Nanobody designs against excinuclease ABC subunit C

Target, Sphingomonas excinuclease ABC subunit C (possibly a single domain): MPAKAGTSGEEGPHLPGWTYIMTNKPRGVLYIGVTAALNQRVQQHREGKGSSFCARYNLTRLVLAEPHDSIDDAIVREKRLKEWRRAWKIALIEETNPEWRDLFGEVWE

Starting nanobody, numbered sequentially along the chain: QVQLQESGGGLVQAGGSLRLSCAASGNIFSSDPMGWYRQAPGKERELVASILLSVFTYYADSVKGRFTISRDNAKNTVYLQMNSLKPEDTAVYYCAATPDPDSDTGRFDTNKPFYWGQGTQVTVSS

Backbone model:
């Protein structure tokens, strides 16, 4: 489903990376992605240009953003999160963002 | 590379209390399951308590109602509050953490990677 989101960023094994979650509403449809360039990638999603899945379900709200020292670590995290039960993903989001606020423009790169 | 550092063990009289702490450092998320195992002399190591995402807890039957696991995400530290201690609780207590929880239980899967601390001795005298 969200397979291509994780590789749109910059090159090299030493580049920082982000694992992130988009949604359409609190406890709504969840999309897990990875990128080297979070603000640019989320802007693509907000414009309906990020993935067909995100565009179909109007997933424009960034609700979780996890920085990693390398894109490889971010990819490992993304793969693990995709196997999680939905309740665990919701609990993860609500630990730091209980109101499900859109974090776009608030995350420091 | 994850390192786990236990503290808080010691000698206590039956009926007493101890609080164990385990600080995690390295590449581990605050949401990764953490927990406590114990091993008494001549016995196998057993899971005592675990916590996932601060809300999904597990306790072994032998400690329910007496032990409480909690987590301070800011310090990436897990605590085990042990009340009403019995001589049977005497053991080395090991902190454990995993980046890859069991997909059915949310706890530890011995077939997946996880990390151990060095252990801290708890001795409960009668």
């Amino acid at each position: 489903m969200p397979a291509k989101a994780g590789t749109s960023g910059e090159e090299g094994p030493h580049l920082p990376g982000w694992t992130y979650i988009m949604t359409n509403k609190p406890r709504g449809v969840l999309y897990i992605g990875v990128t080297a360039a979070l603000n640019q990638r989320v802007q693509q999603h907000r414009e309906g240009k990020g993935s067909s899945f995100c565009a179909r379900y109007n997933l424009t709200r960034l609700v979780l953003a996890e920085p990693h020292d390398s894109i490889d670590d971010a990819i490992v995290r993304e793969k693990r999160l995709k196997e999680w039960r939905r309740a665990w993903k919701i609990a993860l989001i609500e630990e730091t963002n209980p109101e499900w606020r859109d974090l776009f423009g608030e995350v420091w790169e | 590379q994850v390192q786990l550092q236990e503290s808080g063990g010691g000698l206590v009289q039956a009926g007493g209390s101890l609080r164990l702490s385990c600080a995690a450092s390295g590449n581990i998320f605050s949401s990764d399951p953490m927990g406590w195992y114990r091993q008494a002399p001549g016995k196998e190591r057993e899971l005592v308590a675990s916590i996932l995402l601060s809300v999904f807890t597990y306790y072994a039957d032998s400690v329910k109602g007496r032990f409480t696991i909690s987590r301070d995400n800011a310090k990436n530290t897990v605590y085990l509050q042990m009340n009403s201690l019995k001589p049977e609780d005497t053991a080395v207590y090991y902190c454990a953490a995993t980046p890859d929880p069991d997909s059915d239980t949310g706890r530890f899967d011995t077939n997946k990677p996880f990390y151990w601390g060095q252990g801290t001795q708890v001795t409960v005298s009668s």

Nothing here is measured in a lab: every structure and outcome is a computed prediction.

1. The starting nanobody is the first working design. Its Leu53 packs against target Trp84, Trp88, Ala91 and Leu92, and its Asp104 forms a salt bridge with target Arg85. What do the mutations L53W and D104N do? Prediction: They are predicted to impair binding, and no reliable pose emerges. Added bulk or lost charge could be responsible.

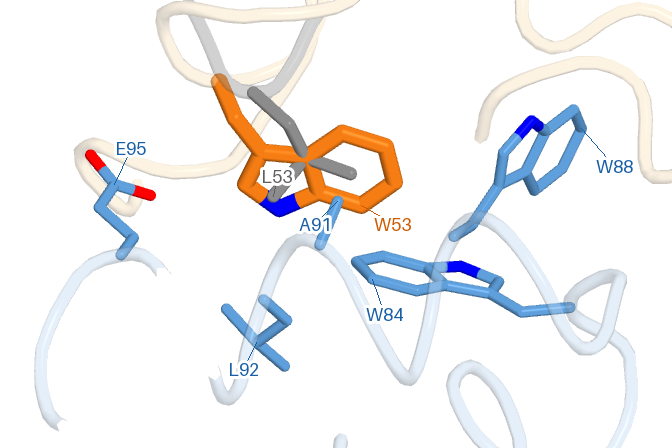
L53W near target Trp84, Trp88, Ala91 and Leu92, with the old side chain gray, the new one orange and target residues blue. In every panel, a dashed line is a polar contact in that particular model; some don't hold up in repeat predictions, and the text doesn't count them.

2. Binder Ser31 hydrogen-bonds to target Arg77, while Ser54 grazes target Glu95. How does S31N with S54G fare? Prediction: Predicted binding is reduced, and the placement is uncertain. Both hydroxyls disappear, and either loss might matter.

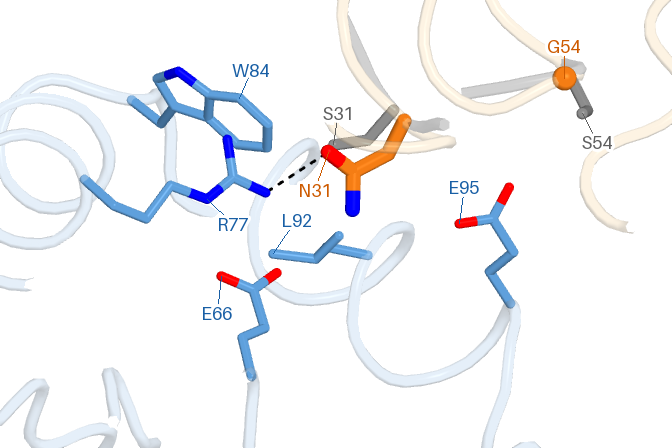
S31N and S54G with target Arg77 and Glu95.

3. Phe56, in the binder's CDR2 loop, rests on target Trp88 and Ala91. What follows from F56Y? Prediction: This design scores below the working design and lacks a dependable pose. The added hydroxyl may suit this nonpolar patch poorly.

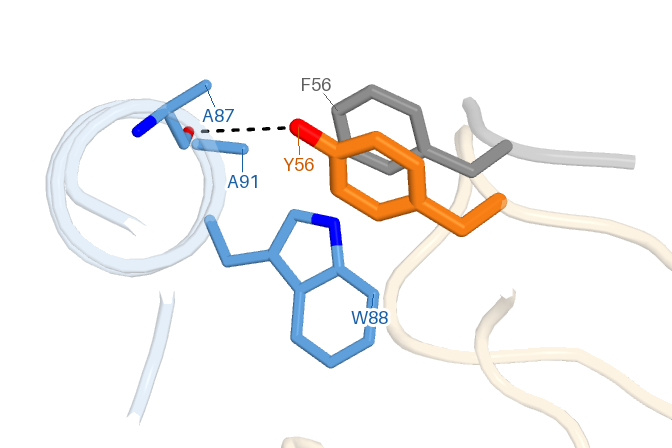
F56Y beside target Ala87, Trp88 and Ala91.

4. Binder Phe29, in CDR1, lies against target His68 and Arg77, and Leu52 against target Trp88. What happens with F29Y and L52Y? Prediction: Predicted binding is weaker. Without a trustworthy pose, neither tyrosine can be singled out.

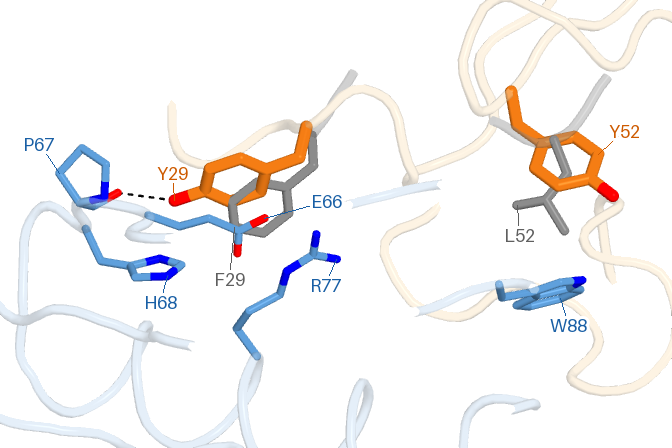
F29Y and L52Y with target His68, Arg77 and Trp88.

5. Ser103, in the binder's CDR3, makes a backbone hydrogen bond to target Arg85. What is the effect of S103P? Prediction: Predicted binding is essentially unchanged, though the pose is uncertain. The serine side chain may contribute little here. The starting nanobody remains the working design.

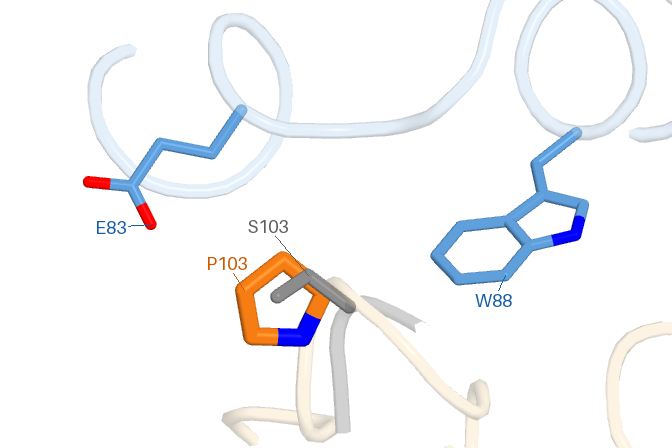
S103P near target Glu83 and Trp88.

6. Binder Phe29 contacts target His68 and Arg77, and Ser54 only brushes target Glu95. What about F29Y with S54T? Prediction: The pair is predicted to improve binding greatly, and this becomes the working design. In a shifted pose, Tyr29 keeps the ring's packing and hydrogen-bonds to His68, while Thr54 packs on Glu95 and forms backbone and side-chain hydrogen bonds with it. Binder Asn73 also bonds to Glu95, although Ser103 loses its bond to target Arg85. The added polar contacts plausibly explain the gain, but neither mutation can take sole credit.

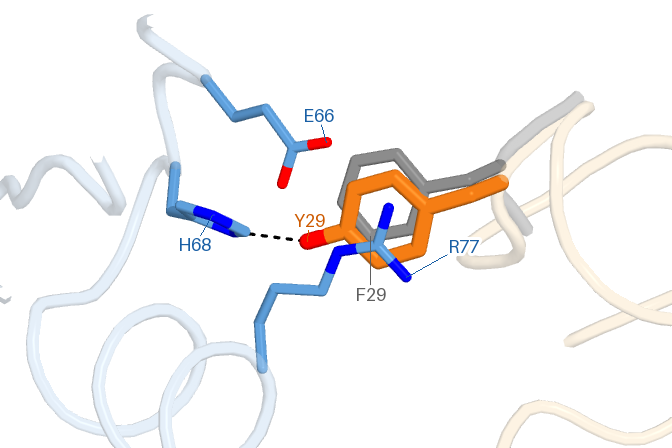
F29Y beside target Glu66, His68 and Arg77, with the two designs superimposed.

7. Binder Phe56 covers target Trp88 and Ala91, whereas Tyr115 has no stable contact. How do F56I and Y115W compare with the working design? Prediction: Predicted binding is much weaker, with no credible pose. Branched isoleucine may be a poor substitute for a flat ring, though Y115W could contribute.

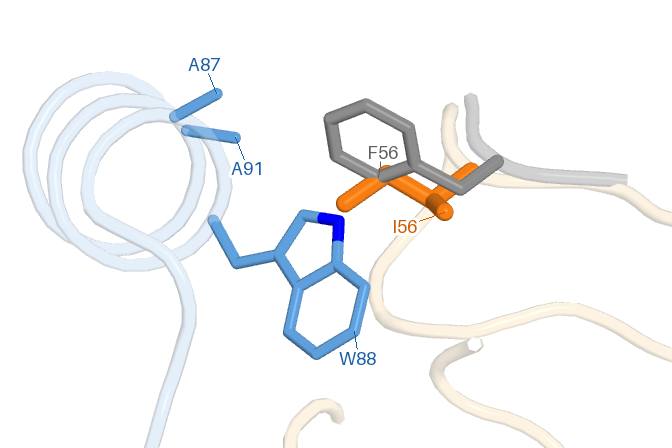
F56I next to target Ala87, Trp88 and Ala91.

8. Binder Tyr29 bonds to target His68 and packs on it and Arg77; Leu53 touches target Trp88, Ala91, Leu92 and Glu95. What do Y29T and L53I bring? Prediction: They are predicted to be damaging. Thr29, probably too short, makes no lasting contact, and Ile53 meets target Trp84, Leu92 and Glu95 in a shifted pose. New contacts from binder Ser30, Ser31 and Pro99 apparently cannot offset losses that include Thr54's bonds to Glu95 and binder Asp32's salt bridge to Arg77.

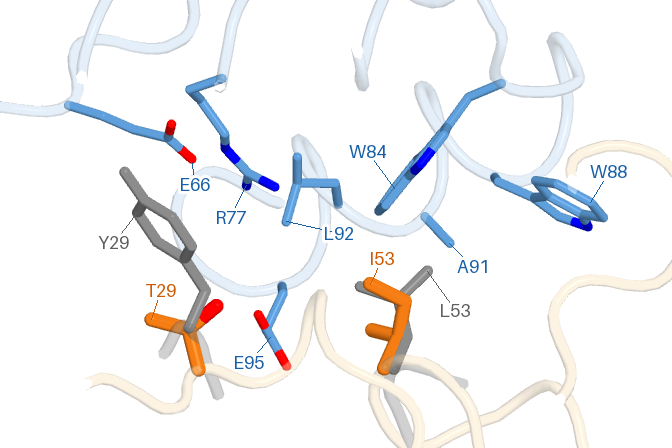
L53I and Y29T with target Arg77, Trp84, Leu92 and Glu95.

9. Binder Phe56 sits on target Trp88 and Ala91, and Pro113 has no regular partner. What comes of F56L with P113L? Prediction: The design scores far below the working design, with its placement unresolved. Hydrophobicity alone may be insufficient at 56, although losing the proline could also disturb CDR3.

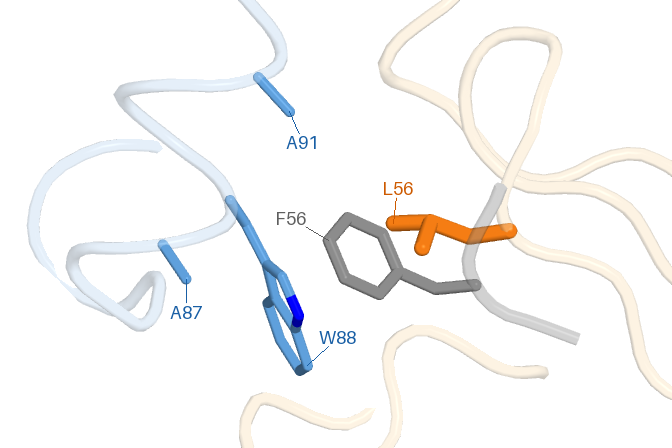
F56L alongside target Ala87, Trp88 and Ala91.

10. Binder Ser103 now skims target Glu83, Arg85 and Trp88, while Phe114 makes no steady contact. How does S103T with F114L perform? Prediction: Predicted binding is reduced. The pose moves, Thr103 packs on Glu83, and Leu114 still has no partner. These contacts do not explain the decline.

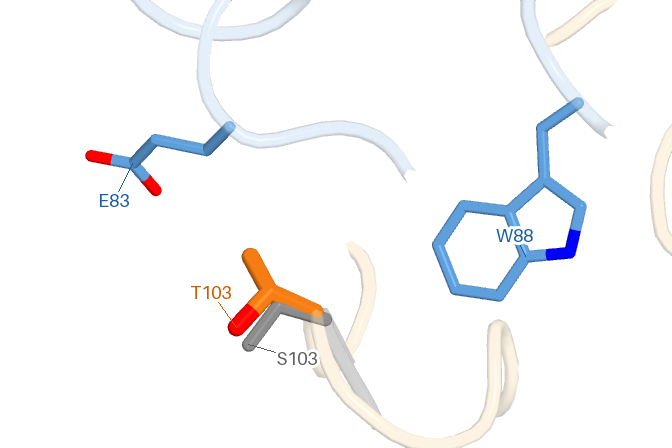
S103T near target Glu83 and Trp88.

11. Binder Leu52 leans on target Trp88. What does L52Q do alone? Prediction: It is predicted to impair binding severely, and no convincing pose is found. A polar amide probably cannot replace leucine's nonpolar packing against the indole ring.

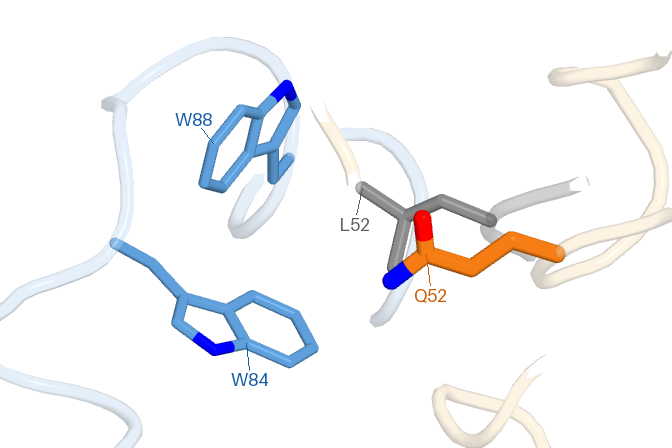
L52Q beside target Trp84 and Trp88.

12. Binder Asp104 has a backbone hydrogen bond to target Arg85, and Thr105 lightly touches target Trp88. What results from D104L and T105I? Prediction: Predicted binding is sharply reduced, leaving the pose in doubt. Two greasy side chains may disfavor this loop's shape or remove a useful attraction to Arg85.

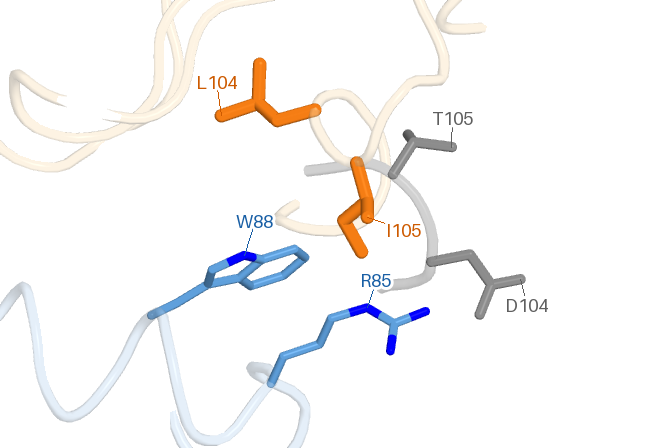
D104L and T105I near target Arg85 and Trp88, with the two designs superimposed.

13. Binder Thr98 has no consistent contact, and Asp100 packs on target Arg80. How do T98S and D100Y affect the design? Prediction: Predicted binding is improved, and both mutations enter the working design. Ser98 stays out of contact, while Tyr100 packs on Arg80 and hydrogen-bonds to it. As the pose shifts, binder Pro101 reaches target Trp88 and Ser103 regains its bond to target Arg85. An aromatic ring suits arginine's flat charged group, a plausible benefit, though T98S may also help.

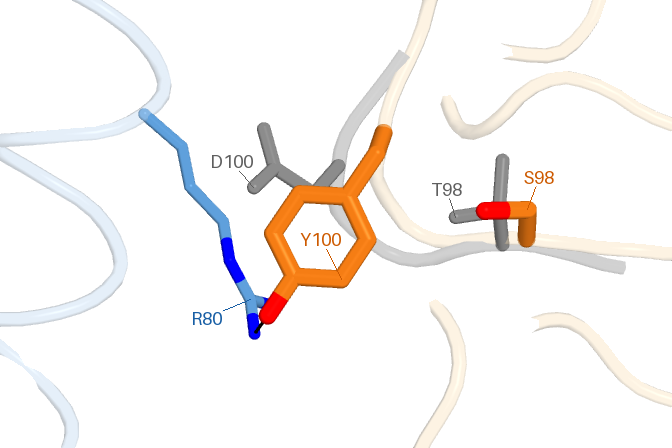
D100Y and T98S with target Arg80.

14. Binder Ser103 bonds through its backbone to target Arg85, and Gly106 grazes target Trp88. What is expected of S103T with G106R? Prediction: The pair is predicted to be very damaging, and yields no reliable pose. Arginine might crowd the loop or repel Arg85, but threonine at 103 also features in design 10's decline.

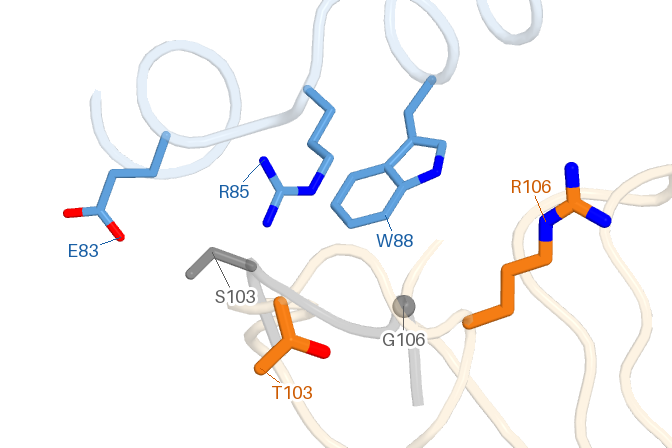
S103T and G106R near target Glu83, Arg85 and Trp88.

15. Binder Tyr29 bonds to target His68 and rests on it and Arg77, while Phe114 lacks a steady partner. What do Y29F and F114D change? Prediction: Predicted binding is far weaker, and the placement is unclear. The lost hydroxyl may matter, or a charge at 114 may unsettle the nanobody's own packing.

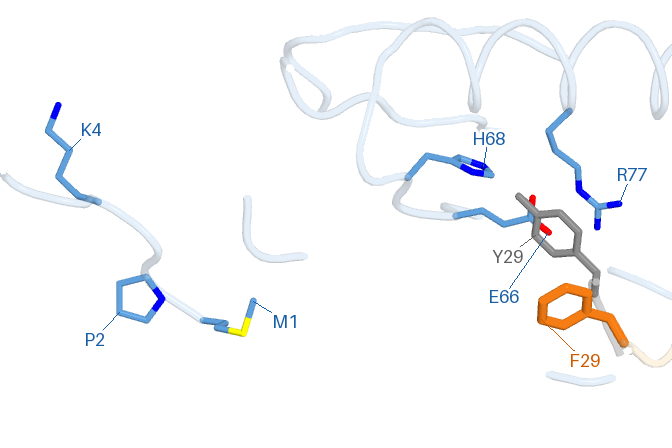
Y29F with target Glu66, His68 and Arg77.

16. Pro33, at the end of the binder's CDR1, makes no sustained contact with the target. What does P33L do? Prediction: It is predicted to be highly advantageous and joins the working design. Leu33 makes no steady contact either, so the effect is probably indirect, perhaps through a freer backbone or better internal packing. Binder Tyr29 now packs on target Glu66 and trades its hydrogen bond to His68 for one to the backbone of target Pro67. Binder Asp32 gains packing on target Trp84, while Ser31 loses its bond to target Arg77 and Leu53 leaves target Trp88.

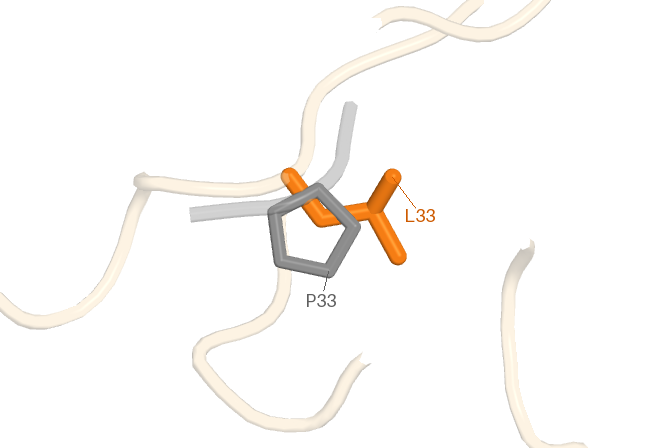
P33L, with no target residue near enough to be drawn.

17. Binder Leu52 packs on target Trp88, and Ser103's backbone bonds to target Arg85. How does L52F with S103K fare? Prediction: It scores well below the working design, by a large margin. Yet Phe52 touches target Trp84 as well as Trp88, and Lys103 keeps the backbone bond while adding a salt bridge to target Glu83. Binder Leu53 regains Trp88, and Pro101 loses Trp84. The contacts do not readily explain so large a drop.

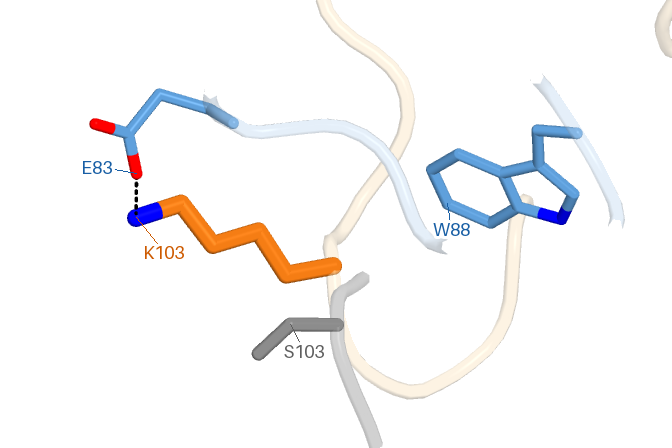
S103K near target Glu83 and Trp88.

18. Binder Tyr29 packs on target Glu66, His68 and Arg77 and bonds to target Pro67; Leu53 meets target Trp84, Ala91 and Leu92. What follows from Y29K and L53W? Prediction: Predicted binding is greatly reduced. Lys29 holds no stable contact, while Trp53 keeps leucine's partners. Binder Thr54's backbone bond and Asn73's bond to target Glu95 disappear, as does Pro101's packing on Trp84. Losing the ring at 29 probably hurts, and tryptophan may displace its neighbors.

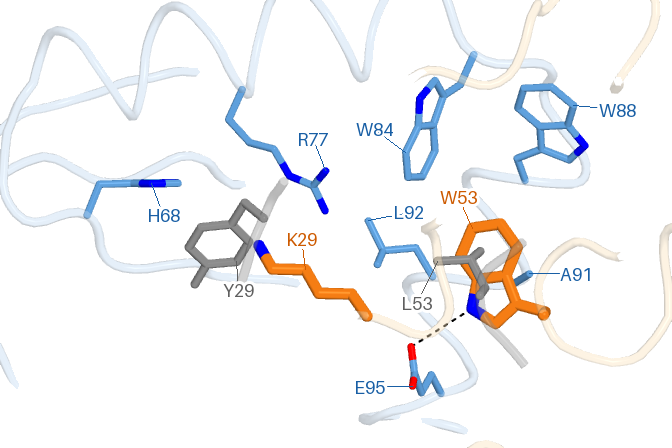
L53W and Y29K with target His68, Arg77, Trp84, Ala91 and Leu92.

19. Binder Pro101 lies against target Trp84 and Trp88, and Gly106 only skims Trp88. What happens with P101M and G106L? Prediction: They are predicted to impair binding. Both new side chains pack on Trp88, but position 101 loses Trp84, which binder Leu52 now touches. Binder Asp104 swaps its backbone bond to target Arg85 for a salt bridge. Proline and glycine may shape the loop in ways these replacements cannot.

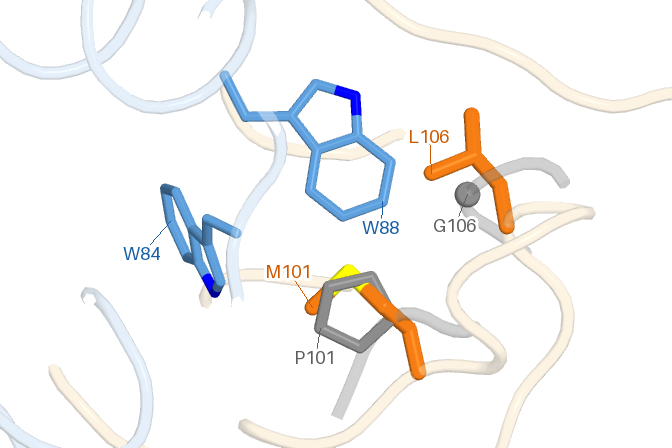
P101M and G106L beside target Trp84 and Trp88.

The best overall is design 16, carrying F29Y, P33L, S54T, T98S and D100Y. Its predicted binding is much stronger than the starting nanobody's, and its interface is modelled with confidence.

Final sequence: QVQLQESGGGLVQAGGSLRLSCAASGNIYSSDLMGWYRQAPGKERELVASILLTVFTYYADSVKGRFTISRDNAKNTVYLQMNSLKPEDTAVYYCAASPYPDSDTGRFDTNKPFYWGQGTQVTVSS

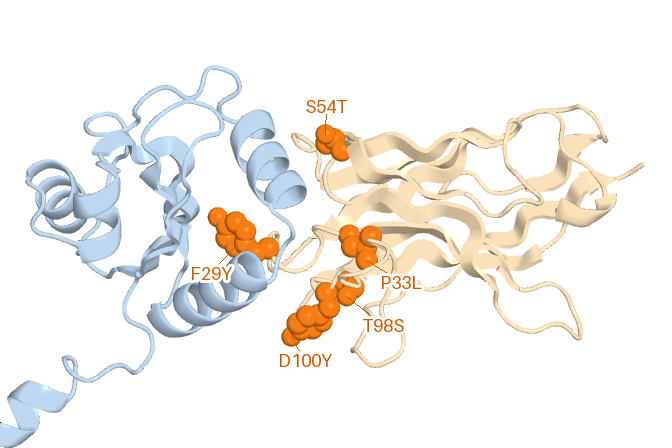
The final complex, with the target pale blue, the binder pale orange and side chains that differ from the start as orange spheres.

The predictions favor nonpolar cover for the target's Trp84, Ala87, Trp88, Ala91 and Leu92, supplied by binder Leu52, Leu53, Phe56 and Pro101. Around that patch, they favor a hydroxyl-bearing ring at binder position 29 for target Glu66 through His68 and Arg77, Asp32 to pair with Arg77, and Thr54 and framework Asn73 to hydrogen-bond to target Glu95. In CDR3, binder Pro99 and Tyr100 pack on target Arg80, while Ser103 and Asp104 hold target Arg85 through backbone bonds. Leucine is preferred to proline at binder position 33, despite making no steady contact.

The predictions most directly discourage glutamine at binder position 52 and tyrosine at 56. Paired mutations also suggest avoiding loss of the ring at 29 or 56, larger residues at 52, 53 or 106, and a greasy stretch at 104 and 105. Extra contacts alone do not ensure stronger predicted binding.